# Designing a minibinder for an ABM domain-containing protein

How does a binder grip a surface where small, greasy side chains lie among charged ones? This site on an ABM domain-containing protein from Micrococcales mixes helical alanines, valine and leucine with glutamates and arginine, beside a loop bearing more charges and prolines. A partner has to cover the nonpolar parts while accommodating charges of both signs.

The target sequence: MSIVVVARLFPKPGRKADFLAALEAASPAIHAERGCELYAGHEAPDGSLVLIEKWATQADLDAHAVGEPVLAYRAAKAEFEERPPVVEALVPLGYGDATRGTV

The starting design, a 94-residue minibinder: SAELRAIIAKMEEFLEELKEENPEAYEIAKRYYDGAKKRLDELEAEGVETEEIRWEKQRIADKIYAMKLRIKRELESGKVSMEDLERKVREIFR

Co-folded model of the target and the binder:
């Protein structure tokens, strides 16, 4: 069963470009991880970021959480973070058409 | 947390390798790691984990990993003095 993760990220004022560079640099390695079906950053109107992820299984998400790609990303972006991310793991409802009813 | 435990394990493995390969860099890394680990242990001893404690532990863990990556990169370059290496490590922990 797939897991969807939504994370709101809060770059320090004036450091958003540096934060984005760290996220961009980490993305290819994270996209190559087993079970990564989506790992997509978005800019919100208030200047925060929203990361939307999809992992094929809970085990894939668990492996990602301790994998080199995400640990290196955390180390790279830490000085540009204003406050803790808000992270939620979600189970898709899957209503309607399978393509349009899931991310 | 699993992430915190993974970072500690990877750093300790790195320190064992560094001790064999570059004792001077090891002494630098060990000093900053020991200070960071002591702070982590103090926070673990608080018992009840608030969000502020959880966040502080994660920031310390991220700095430990940043130090690992920085030392690895600088030594692979072959161009760093130990004085320069320690300055760069100190900046991570400021």
């Amino acid at each position: 069963m797939s897991i969807v993760v939504v994370a709101r990220l809060f770059p320090k004022p004036g450091r958003k470009a540096d934060f984005l560079a760290a996220l961009e640099a980490a993305s290819p390695a994270i996209h190559a991880e087993r079970g990564c079906e989506l790992y997509a950053g978005h800019e919100a109107p208030d200047g925060s970021l929203v990361l939307i992820e999809k992992w094929a299984t809970q085990a894939d998400l668990d492996a990602h959480a301790v994998g080199e790609p995400v640990l290196a990303y955390r180390a790279a972006k830490a000085e540009f973070e204003e406050r803790p991310p808000v992270v939620e793991a979600l189970v898709p409802l899957g209503y309607g058409d399978a393509t349009r009813g899931t991310v | 947390s699993a992430e915190l435990r993974a970072i500690i394990a990877k750093m300790e493995e790195f320190l064992e390798e560094l001790k064999e390969e570059n004792p001077e860099a090891y002494e630098i890394a060990k000093r900053y790691y020991d200070g960071a680990k002591k702070r982590l242990d103090e926070l673990e001893a608080e018992g009840v984990e608030t969000e502020e404690i959880r966040w502080e532990k994660q920031r310390i863990a991220d700095k430990i990993y940043a130090m690992k990556l920085r030392i690895k990169r600088e030594l692979e370059s072959g161009k760093v003095s130990m004085e320069d290496l320690e300055r760069k490590v100190r900046e991570i922990f400021r």

Nothing here comes from an assay: structures and effects on binding alike are a model's predictions. Each round mutates the best design so far, called the reference, and is compared with it.

1. Could you say whether the binder attaches better after G to A at position 35? No, it is predicted to attach about as before. This position in the binder's helix 2 makes no lasting contact with the target as either residue. Alanine generally suits a helix better than glycine, but no advantage shows here, and the mutation is not kept.

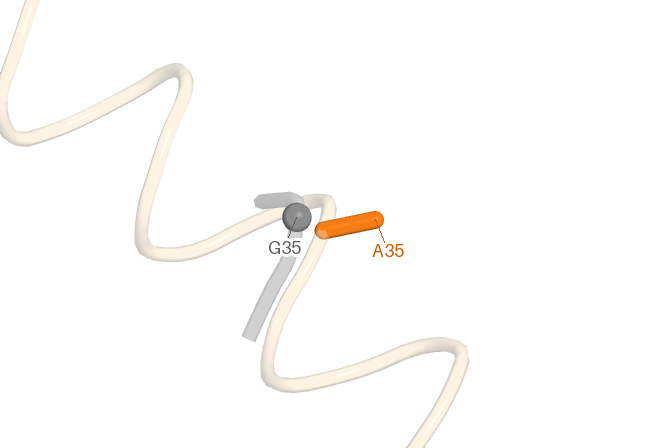
G to A at position 35, with no target residue near enough to draw; close-ups show old side chains in gray, new ones in orange and target residues in blue. Only one of the repeated predictions is pictured each time, with dashes for its possible hydrogen bonds; only those that persist from model to model count as bonds in the text.

2. Do A to I at position 2 and D to N at position 62 weaken binding? Yes, the prediction is that they do. Binder position 2, in helix 1, only grazes target V66 either way, and position 62, in helix 3, still rests against target R74 and A78. Losing a negative charge beside R74 is a plausible cost, though the mutations are not tested separately. Neither is kept.

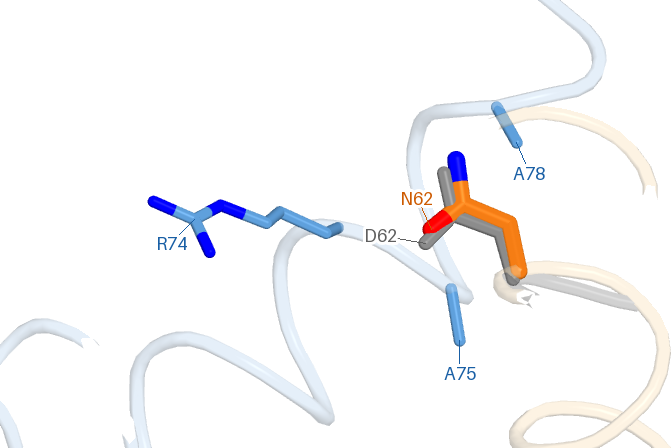
D to N at position 62, with target R74, A75 and A78.

3. What do G to S at position 47 and D to Y at position 62 do to binding? They impair it in the model. Binder position 47, in a loop, has no stable contact with the target. Tyrosine at 62 keeps target R74 and A78 and adds A75, while binder E3 moves from target A65 to L71. The ring's wider reach may not repay the lost charge. The reference stands.

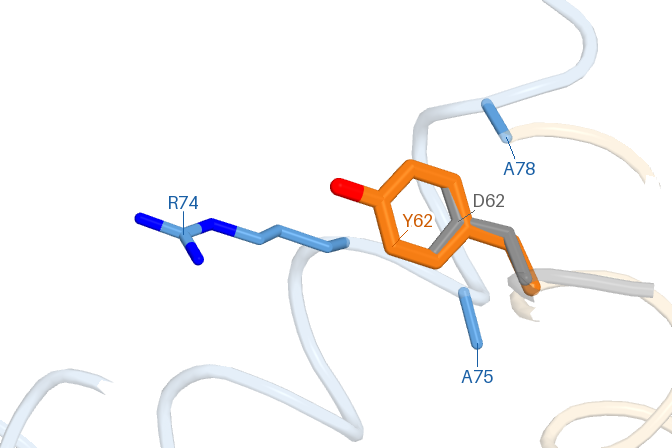
D to Y at position 62, with target R74, A75 and A78.

4. Is A to R at position 6, with Y to H at position 65, an upgrade? No, it is a predicted downgrade, and is discarded. Arginine loses alanine's contact with target V66. Histidine, in helix 3, keeps target L71 and A75 but loses A72 and the hydrogen bond to E68, perhaps because it is shorter than tyrosine. The binder shifts, shedding further contacts and making others, including a salt bridge from its R59 to target E81.

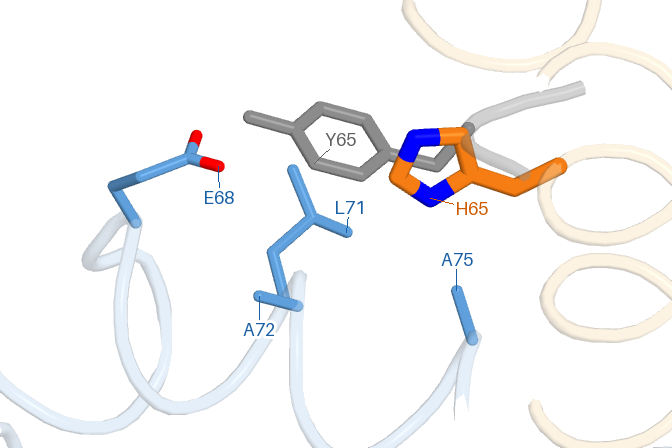
Y to H at position 65, with target E68, L71, A72 and A75.

5. How does binding shift, if at all, with Q to W at position 58 and D to M at position 62? Predicted binding shifts far downward. In the reference, binder Q58 brushes target R74 and D62 lies against it. The variant cannot be placed reliably, so its contacts are unknown, though added bulk and lost charge near R74 are possible causes. Both mutations are dropped.

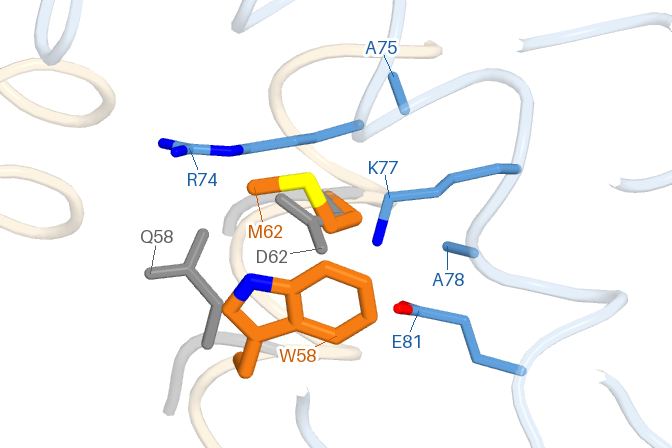
D to M at position 62 and Q to W at position 58, with target R74, A75, K77, A78 and E81.

6. True or false: with S to D at position 1 and A to G at position 66, the binder no longer binds as well as the reference? False; it is predicted to bind better. The binder's first residue holds no persistent contact before or after, and position 66, in helix 3, only skims target A75 in either form. These contacts do not explain the gain. Both mutations enter the reference.

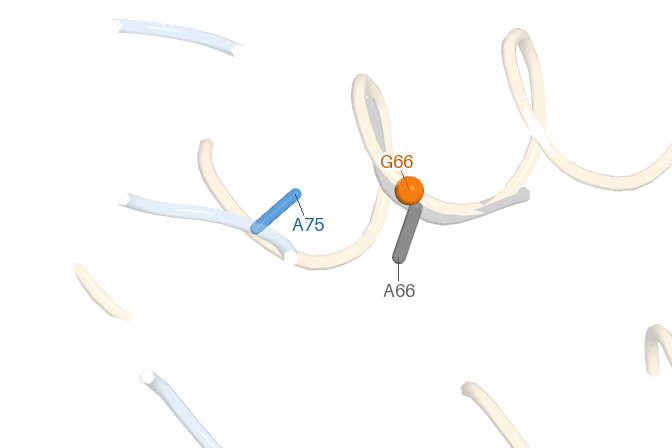
A to G at position 66, with target A75.

7. Does the binder attach better after D to G at position 62 and Y to N at position 65? No, it is expected to attach far less well. In the current reference, binder D62 forms a salt bridge with target R74, while Y65 hydrogen-bonds to target E68 and covers L71 and A72. The variant has no dependable placement, plausibly because smaller side chains strip helix 3 of these interactions. The reference is unchanged.

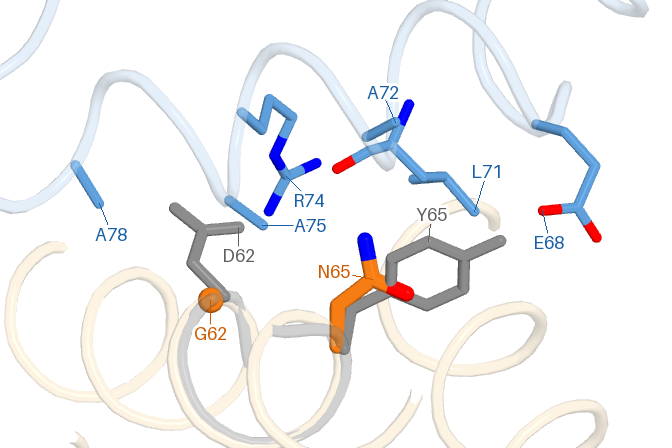
Y to N at position 65 and D to G at position 62, drawn in the reference's pose with target E68, L71, A72, R74, A75 and A78.

8. Does E to R at position 3 weaken binding? No, it strengthens modelled binding. The glutamate in helix 1 simply leans on target A65. Arginine hydrogen-bonds to that residue's backbone and lies along target L71 and R74. Its long chain and hydrogen-donating tip seem to outweigh any repulsion from the nearby positive charge of R74. The mutation is carried forward.

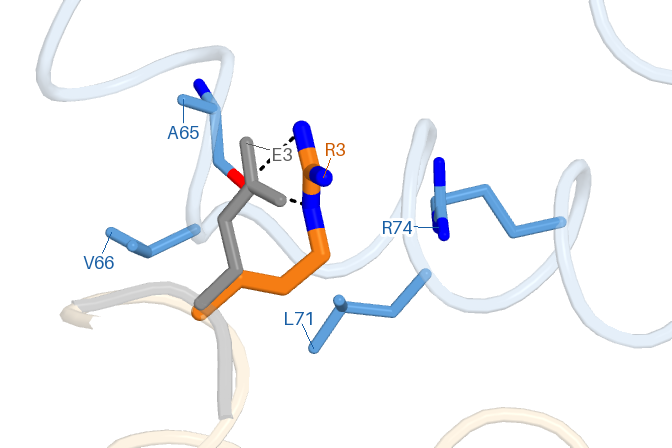
E to R at position 3, with target A65, V66, L71 and R74.

9. What does D to S at position 62 do to binding? It impairs predicted binding. The aspartate's salt bridge with target R74 disappears, and the short, neutral serine makes only glancing contact with target R74, A75 and A78. Because this mutation comes alone, it directly supports the value of aspartate, probably for both charge and reach. D62 stays.

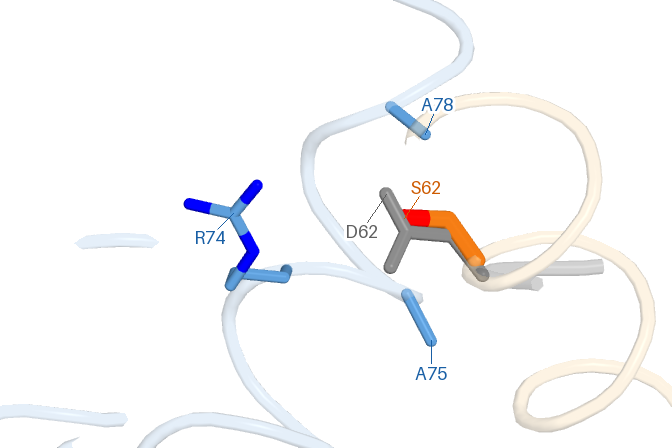
D to S at position 62, with target R74, A75 and A78.

10. Is R to Y at position 3, with L to Y at position 69, an upgrade? No, it is a large computed downgrade. The mutations replace the arginine that bonds to the backbone of target A65 and the helix 3 leucine that sits against target A72. The rings may fit poorly, but with no trustworthy model of the complex, neither can be singled out. Both are set aside.

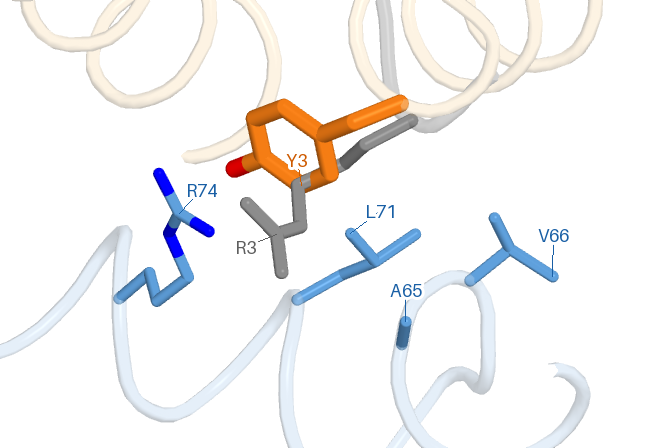
R to Y at position 3, with target A65, V66, L71 and R74.

11. Can you tell how binding shifts with K to I at position 10 and W to Y at position 55? It shifts downward in the prediction. Binder W55, in helix 3, spreads across target loop residues E81, R83, P84 and P85, whereas tyrosine keeps only P84. In helix 1, isoleucine scarcely reaches target L71, where lysine rests. Binder Y65 also loses its hydrogen bond to target E68. Any of these losses could contribute, and the reference stands.

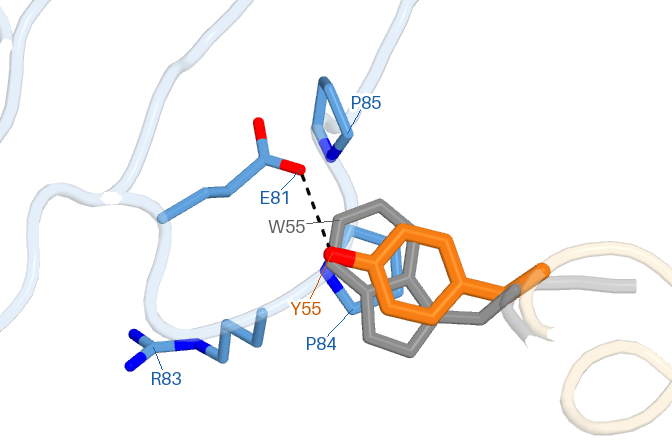
W to Y at position 55, with target E81, R83, P84 and P85.

12. True or false: with W to Q at position 55, the binder no longer binds as well as the reference? True, it is predicted to bind less well. Glutamine retains target P84 but gives up E81, R83 and P85. With no other mutation involved, this suggests that the target loop favors tryptophan's broad, flat ring system over a slim polar chain. W55 stays.

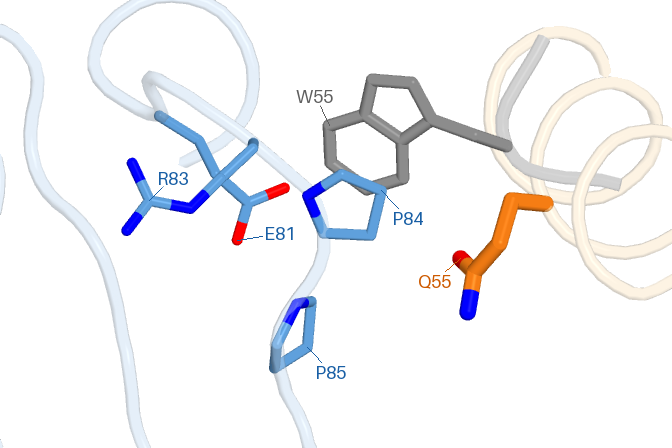
W to Q at position 55, with target E81, R83, P84 and P85.

13. Could you say whether the binder attaches better after A to V at position 6 and R to Q at position 59? Yes, it attaches better in the model. Valine, like alanine, meets target V66, and may offer it more nonpolar surface. Binder position 59 has no settled contact either way. Elsewhere, binder R94 gains a salt bridge with target E79, and W55 lets go of target P85. The credit cannot be divided, and both mutations join the reference.

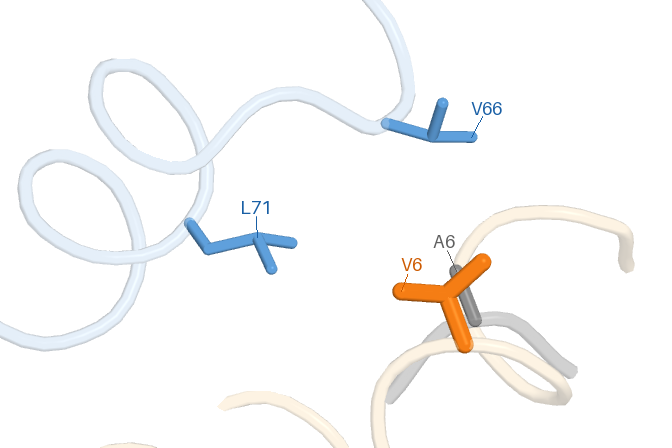
A to V at position 6, with target V66 and L71.

14. Do I to V at position 7 and W to I at position 55 weaken binding? Yes, they are predicted to. Binder position 7, in helix 1, still meets target L71, but isoleucine at 55 keeps only target P84, losing E81 and R83. The bridge from binder R94 to target E79 also goes. Reduced coverage of the loop is a likely cause, though the smaller valine may contribute. Neither mutation is kept.

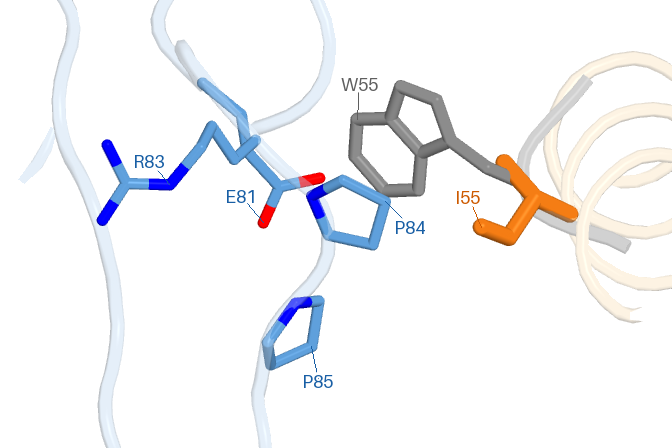
W to I at position 55, with target E81, R83, P84 and P85.

15. What do R to W at position 3 and D to R at position 62 do to binding? They impair computed binding, and are dropped. Tryptophan touches target V66, L71 and R74 but lacks the backbone hydrogen bond to A65. Arginine at 62 trades the salt bridge with target R74 for one with E81, while bringing positive charge near R74 and K77. These costs seem to outweigh the gains, which include a hydrogen bond from binder Q59 to the backbone of target A78.

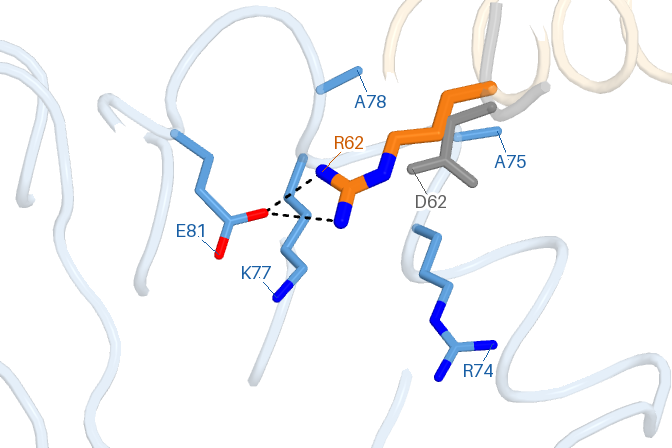
D to R at position 62, with target R74, A75, K77, A78 and E81.

16. Is A to D at position 2, with R to E at position 3, an upgrade? No, it is a predicted downgrade. Binder position 2 still only grazes target V66. Glutamate at 3 forms a salt bridge with target R74 but gives up L71 and the backbone bond to A65, and binder R94 loses its bridge to target E79. Together with round 8, this suggests that arginine's fit matters more here than pairing opposite charges. The reference stands.

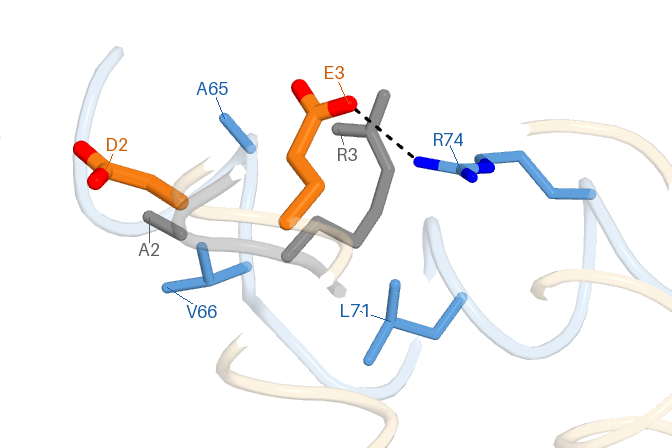
R to E at position 3 and A to D at position 2, with target A65, V66, L71 and R74.

The best design is the reference from round 13, which has a confidently modelled interface and is predicted to bind far better than the start. It carries S to D at position 1, E to R at position 3, A to V at position 6, R to Q at position 59 and A to G at position 66.

Its sequence: DARLRVIIAKMEEFLEELKEENPEAYEIAKRYYDGAKKRLDELEAEGVETEEIRWEKQQIADKIYGMKLRIKRELESGKVSMEDLERKVREIFR

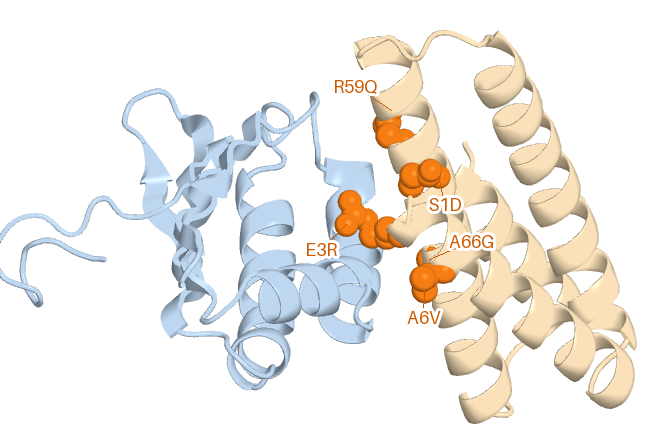
The whole final complex, with the target pale blue, the binder pale orange and side chains that differ from the start as orange spheres.

What does this target want from a binder? The predictions most clearly favor arginine at binder position 3 to reach the backbone of target A65, tryptophan at 55 to cover the target loop around P84, and aspartate at 62 to pair with target R74. Each is supported by a mutation made alone.

With less certainty, since the evidence comes from paired mutations, they favor tyrosine at binder position 65 to hydrogen-bond to target E68, and aliphatic surface from binder V6, I7, K10 and L69 over target V66, L71 and A72. Binder R94 adds a salt bridge to target E79, though its worth is not tested directly.

The predictions argue against smaller side chains at binder positions 55 and 65, neutral or positive replacements at 62, and glutamate at 3. Aromatic residues at 3 also fare poorly, though they are only tried alongside other mutations. A new salt bridge is no guarantee of better predicted binding when it comes at the expense of close packing and hydrogen bonds.